# Mutating an antibody Fv against a WYL domain-containing protein

The target is a WYL domain-containing protein from Geomicrobium.

Target sequence: MQTILENSCVKRQKLCMIYKSESGNFTKRVVLIQTYDDRLINAWCFKSQAYRRFLRKNILAIEPVNTYG

Starting Fv, with VH and VL each numbered sequentially: VH: QVHLVQSGSELKKPGASVKVSCKASGYGSKLYSVKWVRQAPGQGLEWMGWILAQILEPAYAQGFTGRFVFSLDTSVDTAFLEISSLKTEDTGIYYCATEQLNPSLFTEHDEVFKNVWGRGTLVTVSS VL: QSVLTQPPSASGTPGQSVNISCSGSSSNIGDNDVYWYQQLPGTAPKLLIYRDDRRPSGVPDRFSGSKSDTSASLAISGLRSEDEADYYCATDSSSPPIKLFGGGTKLTVL

Co-folded model of the target and the binder:
């Protein structure tokens, strides 16, 4: 996870994330990491078209988005 | 406190071009994202799209994918909207907006969301 | 025609409460966050509510948002004359992936 986050932050790699929301629902999000630490991620959420704060403990899965084309 | 300062009003003829600027100033003036919104006279708000500083690739809403170009100069924290081949229906007020996040990664507090708008730039397209 | 439907006008008297509705569909309001904006006469819009029911810092708690199924509502309690403005709902859309504005509601405080 650390390398994936750093690549997004530094190399502008979009990530696909399965996240447990505050309501307890699982959501799929495409994000671009702005900043992060060991507890929190600040990222642009493409669905919301806004910066959002995510708890690292609530991330169920995260992987790079493959570029198509 | 971030403030967005937009360029002054424009009077243009059909077929001309216009470039509207939106400059961030004040404490914490880094532009991370810029959204553009149009409001025709007597009408509601229209979402035009956005540009993200991190990738410098704009995204346009339907209806704004042709003659409208967003750009961002991060060296002076200024966003631009360029409209080519102006039509009379392009007359309206063009707003820029940005979002401010709490910059500290180490705070336990919920993120304080702050939405900042420019005052708008009136573009009048008249024969 | 706006995809998000708002009443064109609403009214109330000082001290009372009003609700402004916003009707959409499962592909916008149903699946996505709802936002509310206030536009005072001659000014830029101001964000009042984000993520359905949250207020940015500096927005009084007499403004509240709610969502049920494919509809959203902005409630304004303790009406004041300075609340006279246009109010817009907005939401994300799944198809296309953009933000949509409602047609706006002109609130008059009598």
């Amino acid at each position: 996870m650390q390398t994936i986050l750093e690549n997004s932050c530094v190399k502008r790699q979009k990530l696909c994330m399965i996240y447990k929301s505050e309501s307890g629902n699982f959501t799929k999000r495409v994000v671009l990491i702005q900043t992060y630490d060991d507890r929190l991620i600040n990222a642009w959420c493409f669905k919301s078209q806004a910066y959002r704060r995510f708890l690292r403990k609530n991330i169920l899965a995260i992987e790079p988005v493959n570029t198509y084309g | 406190q971030v403030h967005l300062v937009q360029s002054g009003s424009e009077l243009k003829k059909p077929g001309a071009s216009v470039k509207v600027s939106c400059k961030a100033s004040g404490y914490g003036s880094k532009l991370y994202s810029v959204k553009w919104v149009r409001q025709a006279p007597g009408q509601g708000l229209e979402w035009m799209g956005w540009i993200l500083a991190q990738i410098l690739e704009p995204a346009y809403a339907q209806g704004f994918t042709g003659r409208f170009v967003f750009s961002l100069d991060t060296s002076v924290d200024t966003a631009f909207l360029e409209i080519s081949s102006l039509k009379t229906e392009d007359t309206g007020i063009y707003y820029c907006a940005t979002e401010q996040l709490n910059p500290s990664l180490f705070t336990e507090h919920d993120e304080v969301f702050k939405n900042v708008w420019g005052r708008g730039t009136l573009v009048t397209v008249s024969s | 025609q706006s995809v998000l439907t708002q009443p064109p006008s609403a009214s109330g008297t000082p001290g009372q409460s009003v609700n402004i509705s916003c009707s959409g569909s499962s592909s916008n309001i149903g699946d996505n966050d709802v936002y509310w904006y206030q536009q005072l006469p001659g000014t830029a819009p101001k964000l009042l509510i984000y993520r359905d029911d949250r207020r940015p810092s500096g927005v009084p708690d007499r403004f509240s948002g709610s969502k049920s199924d494919t509809s959203a509502s902005l409630a304004i309690s303790g009406l004041r004359s300075e609340d006279e403005a246009d109010y817009y709902c907005a939401t994300d859309s799944s198809s296309p992936p953009i933000k949509l504005f409602g047609g706006g509601t002109k609130l008059t405080v009598l």

All structures and binding outcomes here come from computation, and none from measurement.

## VH Thr107→Asn, Glu108→Trp, Glu111→Ile; VL Asp92→Gly

Predicted binding is weaker, and the parent sequence stays. In CDR-H3, Trp108 trades a salt bridge to target Arg39 for packing around target Tyr36 and Leu40, while Asn107 and Ile111 engage little. VL Gly92 gives up contact with target Ser48. These scattered losses may outweigh the new packing.

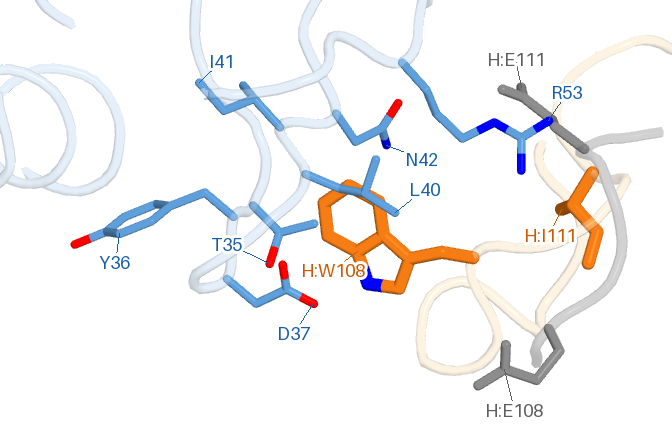
VH Glu108→Trp and Glu111→Ile near target Tyr36, Leu40 and Arg53, with the old binder overlaid on the new pose (old side chains gray, new orange, target blue). In every panel, a dashed line is a polar contact in that particular model; some don't hold up in repeat predictions, and the text doesn't count them.

## VH Trp50→Tyr, Ile55→Tyr; VL Tyr35→Leu, Ile98→Thr

This candidate has lower predicted affinity and is dropped. Its position on the target is uncertain. In the parent sequence, CDR-H2 Trp50 lies against target Trp44, Phe46 and Gln49, and VH Ile55 against target Arg12; both VL residues are peripheral. A smaller ring at VH 50 may cover the aromatic patch poorly.

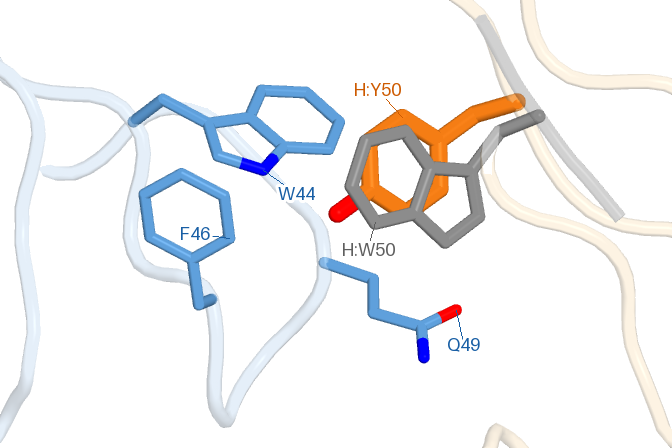
VH Trp50→Tyr beside target Trp44, Phe46 and Gln49.

## VH Glu99→Gln, Thr107→Ser

Predicted affinity rises, and this CDR-H3 pair enters the parent sequence. Glu99 only grazes target Ala50 and Tyr51, whereas Gln99 packs against both and hydrogen-bonds to the Tyr51 backbone. A neutral amide can donate a hydrogen bond and is easier to bury than a carboxylate, which may explain the gain. VH Ser107 also adds a backbone hydrogen bond to target Arg53, so either mutation could contribute.

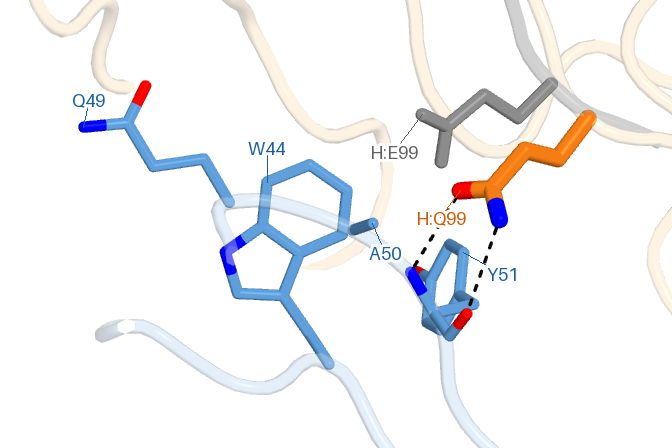
VH Glu99→Gln beside target Ala50 and Tyr51.

## VH Lys35→Ile, Leu52→Trp, Phe113→Glu; VL Asp92→Tyr

The candidate is discarded with far weaker predicted binding and no reliable placement. In the parent sequence, VH Lys35 bonds to the backbone of target Gln49, VH Leu52 fits against target Trp44 and Tyr51, and VL Asp92 meets target Ser48. VH Phe113 covers target Asn42 and Tyr51 through Arg53. Removing a donor, adding bulk and replacing a ring with a charge could each be costly.

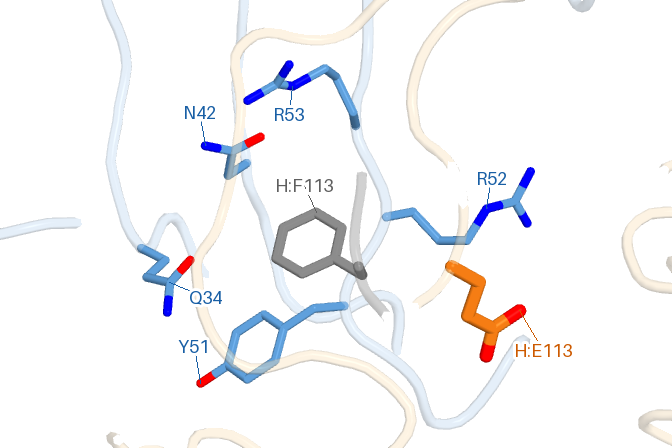
VH Phe113→Glu overlaid on the earlier pose, near target Asn42, Tyr51, Arg52 and Arg53.

## VH Ser33→Leu, Gln54→Arg, Ser107→Gly; VL Ser94→Asp

Affinity is predicted to fall, so the parent sequence stands. VH Leu33 keeps serine's contacts with target Trp44 and Tyr51, and VL Asp94 merely brushes target Lys47. VH Arg54 reaches the backbone of target Ser8 and Cys9 but loses glutamine's bonds to target Arg12 and Tyr51. VH Gly107 loses the bond to target Arg53. No single cause emerges.

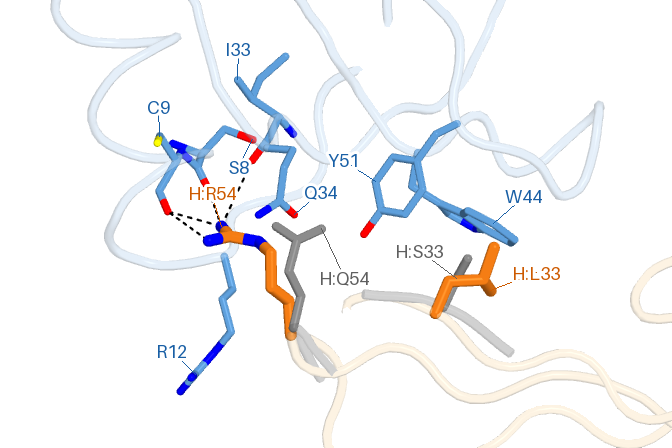
VH Gln54→Arg and Ser33→Leu with target Ser8, Cys9, Arg12, Trp44 and Tyr51.

## VH Glu108→Phe, Phe113→Ile; VL Asn32→Trp, Lys99→Gln

Predicted affinity is much lower, and the candidate, whose binding mode is unresolved, is set aside. All four original residues touch the target: VH Glu108 pairs with Arg39, VH Phe113 rests on Tyr51 and its neighbours, and VL Asn32 and Lys99 hydrogen-bond to the target's Lys47 and Ser48 backbone, respectively. Disturbing both chains together may be too much.

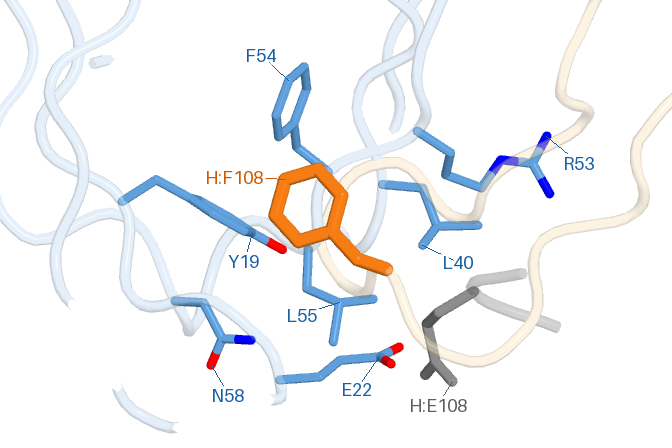
VH Glu108→Phe overlaid on the earlier pose, near target Leu40, Arg53 and Leu55.

## VH Tyr32→Leu, Val112→Asp, Phe113→Lys; VL Arg54→Leu

Weaker predicted binding leaves the parent sequence in place. VH Leu32 still meets target Tyr51, but the other three positions disengage. Charged residues at VH 112 and 113 lose the packing around target Arg53, and VL Leu54 cannot keep the salt bridge to target Glu22. These losses are the likely cost.

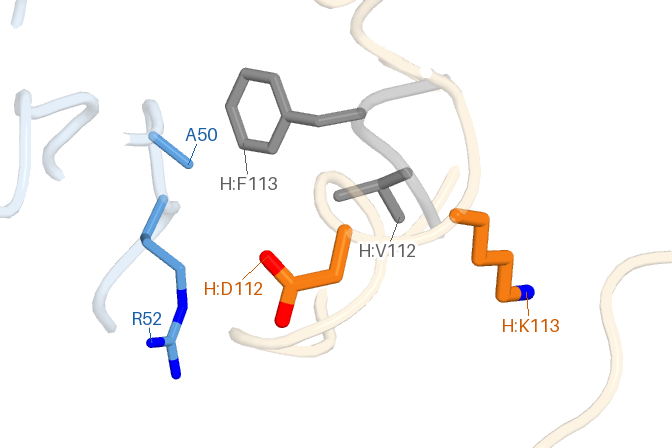
VH Phe113→Lys and Val112→Asp near target Ala50 and Arg52, with the old binder overlaid on the new pose.

## VH Ser33→Pro, Gln99→Glu

Predicted binding weakens sharply, and the pair is not kept. No dependable complex emerges. The reversal removes the amide that bonds to target Tyr51, but the starting Fv docks with Glu99. Proline may therefore add to the damage by distorting CDR-H1 where Ser33 meets target Trp44 and Tyr51.

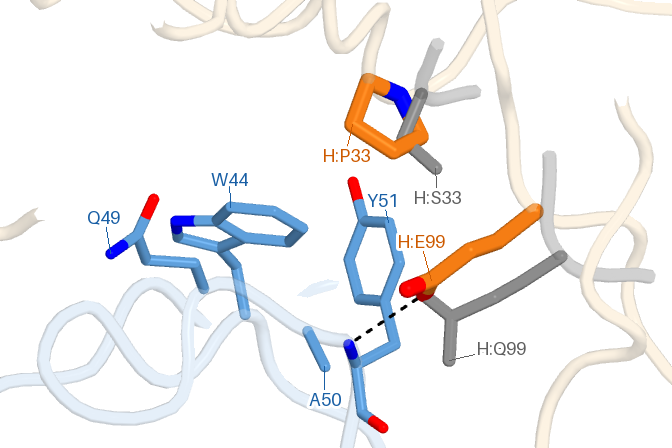
VH Gln99→Glu and Ser33→Pro beside target Trp44, Ala50 and Tyr51.

## VL Asp92→Glu

One extra methylene in CDR-L3 gives higher predicted affinity, and Glu92 is carried forward. Both acids rest against target Ser48. VL Asp31 regains a backbone hydrogen bond to target Lys47, while two hydrogen bonds elsewhere disappear. The longer acid might better approach Lys47, but these contacts do not clearly explain the gain.

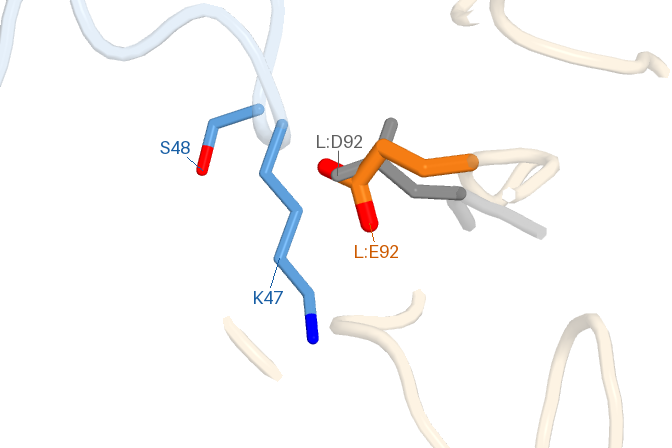
VL Asp92→Glu beside target Lys47 and Ser48.

## VH Pro58→Thr, Ser104→Asp, His109→Lys; VL Asp31→Asn

Binding is predicted to be stronger, and all four join the parent sequence. VH Thr58 makes no lasting contact, VH Asp104 and Lys109 only skim target Arg53, and VL Asn31 loses the bond to target Lys47. The benefit may be indirect: in CDR-H2, Glu57 gains a salt bridge to target Lys14 and Ile55 now packs against target Leu32.

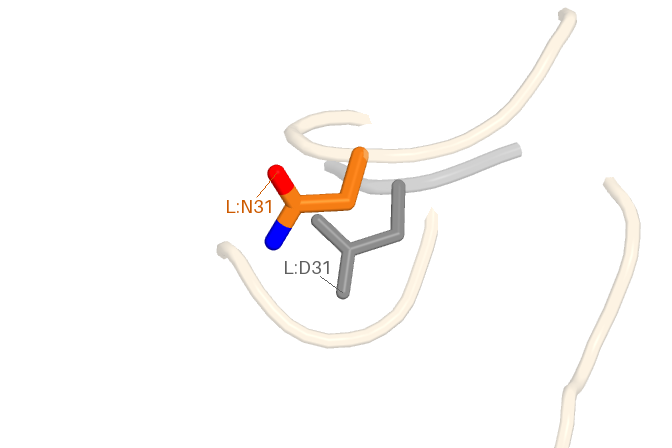
VL Asp31→Asn, with no target residue close enough to be drawn.

## VH Tyr32→Leu, Gln54→Arg; VL Arg51→Leu, Ile98→Val

The candidate has higher predicted affinity and becomes the parent sequence. In CDR-L2, Leu51 keeps the packing against target Arg52 while removing an adjacent positive charge, plausibly relieving repulsion. VH Arg54 bonds to the backbone of target Cys9 and Ile33, though it sits near the like-charged target Arg12. VH Leu32 and VL Val98 preserve their predecessors' contacts. Both VH mutations also occur in rejected candidates, so a group's outcome says little about each member.

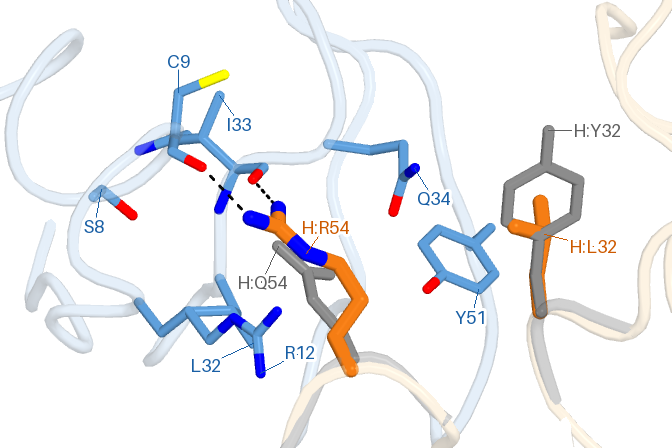
VH Gln54→Arg and Tyr32→Leu with target Cys9, Arg12, Ile33 and Tyr51.

## VH Leu52→Phe, Glu108→Gln

Far lower predicted affinity rules this pair out, and the Fv cannot be placed with confidence. VH Leu52 nestles among target Trp44, Phe46 and Tyr51, where a ring may not fit, as the earlier tryptophan also suggests. VH Gln108 meanwhile removes the charge that pairs with target Arg39.

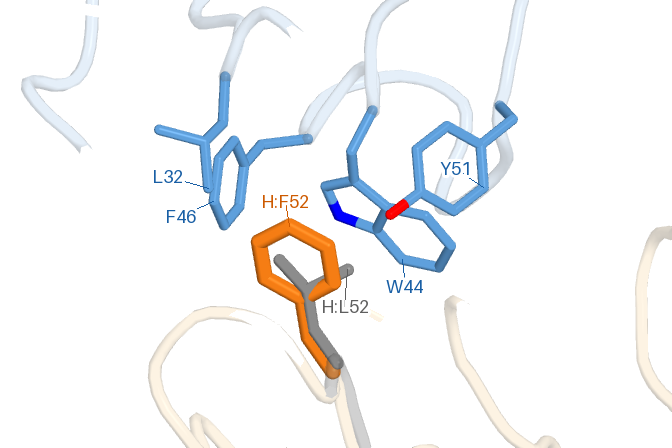
VH Leu52→Phe overlaid on the earlier pose, among target Trp44, Phe46 and Tyr51.

## VH Glu108→Val

Predicted affinity is about the same, and the parent sequence keeps glutamate. Valine loses both the salt bridge to target Arg39 and a backbone bond to target Arg53. These interactions therefore seem dispensable, which points toward VH Phe52 as the previous candidate's main problem.

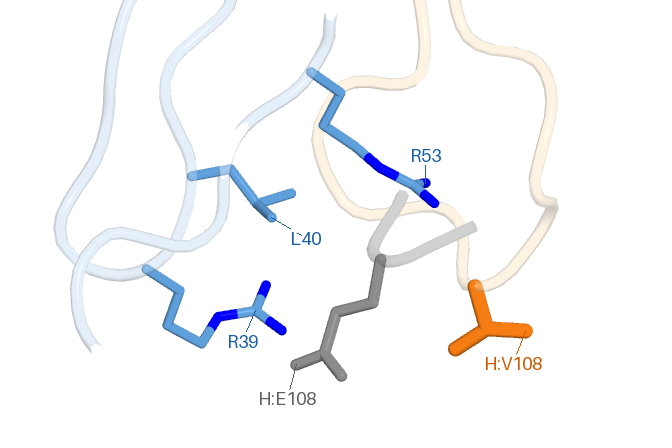
VH Glu108→Val near target Arg39, Leu40 and Arg53.

## VH Ser107→Asn

Predicted binding hardly changes, so serine stays. Either residue now makes only glancing contact with target Leu40 and Arg53, consistent with a tolerant spot in CDR-H3.

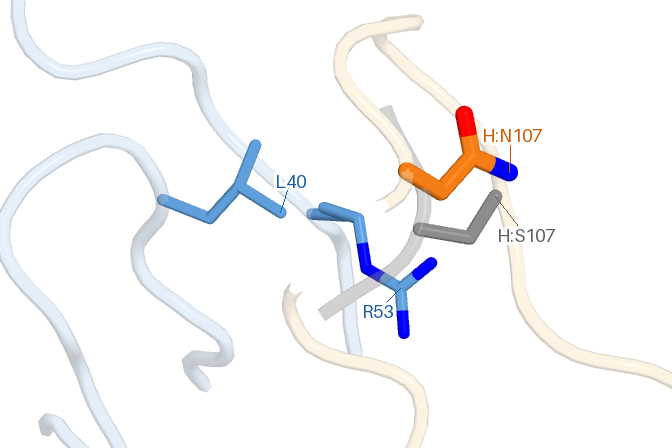
VH Ser107→Asn near target Leu40 and Arg53.

## VH Phe113→Trp

The larger ring leaves predicted affinity essentially unchanged and is not adopted. Tryptophan preserves packing against target Asn42, Tyr51 and Arg52 and adds a hydrogen bond to Asn42. The shared aromatic surface appears to matter more than the extra bond.

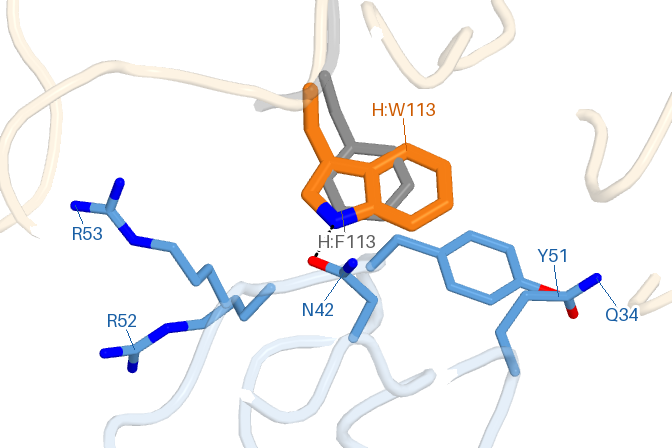
VH Phe113→Trp beside target Asn42, Tyr51 and Arg52.

## VH Arg54→Lys

Predicted binding is comparable, and arginine remains. Lysine keeps the bonds to target Cys9 and Arg12, loses the one to target Ile33, and packs against target Leu32. Either long hydrogen-bond donor seems to serve.

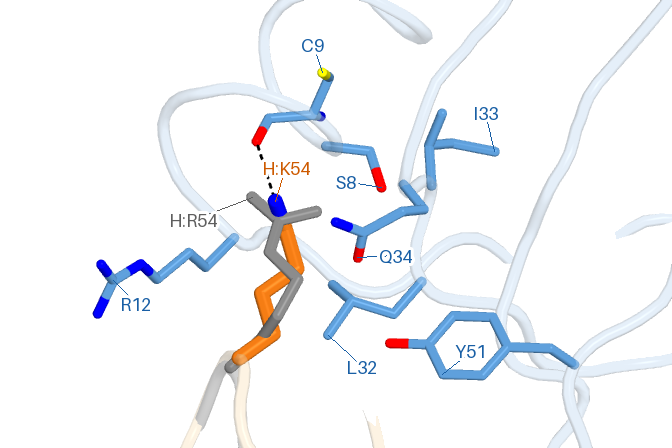
VH Arg54→Lys near target Cys9, Arg12, Leu32 and Ile33.

## VH Lys35→Leu, Arg54→Ile, Glu108→Gln, Phe113→Ser

Predicted affinity drops steeply, and the candidate is rejected. VH Leu35 cannot bond to the backbone of target Gln49, VH Ile54 replaces hydrogen bonds with packing against target Arg12 and Leu32, and VH Ser113 loses the ring's contacts. Since valine is tolerated at VH 108, these three are likelier causes than the lost salt bridge.

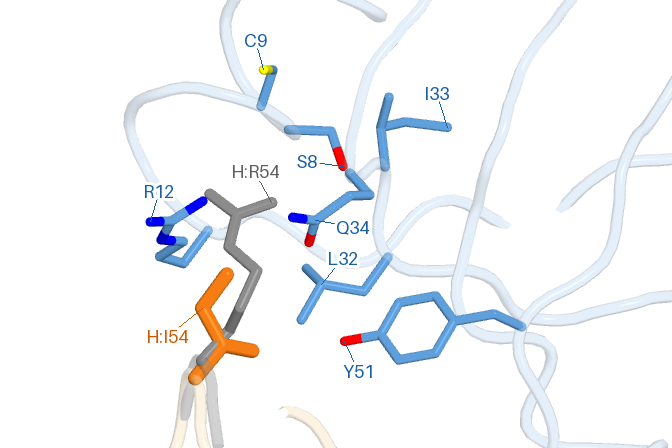
VH Arg54→Ile near target Cys9, Arg12, Leu32 and Ile33.

## The resulting Fv

The best design is the parent sequence established by the candidate containing VL Arg51→Leu. Its predicted binding is far stronger than that of the starting Fv, and its interface is modelled with confidence.

Final sequence: VH: QVHLVQSGSELKKPGASVKVSCKASGYGSKLLSVKWVRQAPGQGLEWMGWILARILETAYAQGFTGRFVFSLDTSVDTAFLEISSLKTEDTGIYYCATQQLNPDLFSEKDEVFKNVWGRGTLVTVSS VL: QSVLTQPPSASGTPGQSVNISCSGSSSNIGNNDVYWYQQLPGTAPKLLIYLDDRRPSGVPDRFSGSKSDTSASLAISGLRSEDEADYYCATESSSPPVKLFGGGTKLTVL

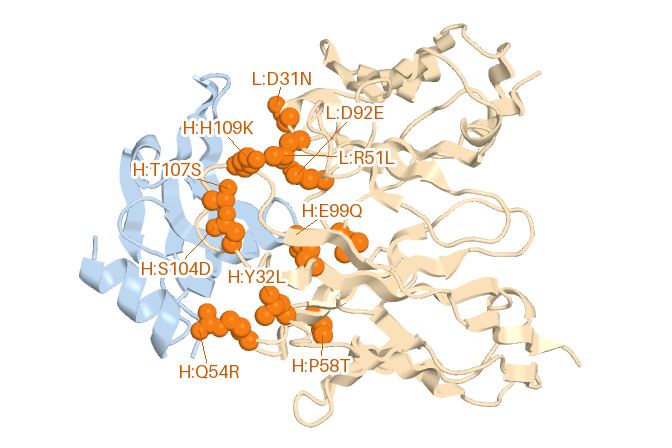
The whole final complex, with the target pale blue, the binder pale orange and side chains that differ from the start as orange spheres.

## What the predictions favor

The interface centres on the target's stretch from Trp44 to Arg53. The predictions favor covering its aromatic residues with VH Trp50, a compact VH Leu52, and phenylalanine or tryptophan at VH 113. Its backbone takes hydrogen bonds from VH Lys35 and the neutral VH Gln99. At VH 54, arginine or lysine reaches the backbone of target Cys9.

Around these contacts, the preferred design places VL Glu92 at target Lys47 and Ser48, the only gain traced to a single mutation. VL Asp33 and uncharged VL Leu51 meet target Arg52, while VL Arg54 pairs with target Glu22 and VH Glu57 with target Lys14. VH 107 and 108 tolerate some change.

The predictions argue against rings at VH 52, proline at VH 33, aliphatic replacements for VH Lys35, and non-aromatic residues at VH 113, although each of these warnings rests on mutations tested in groups.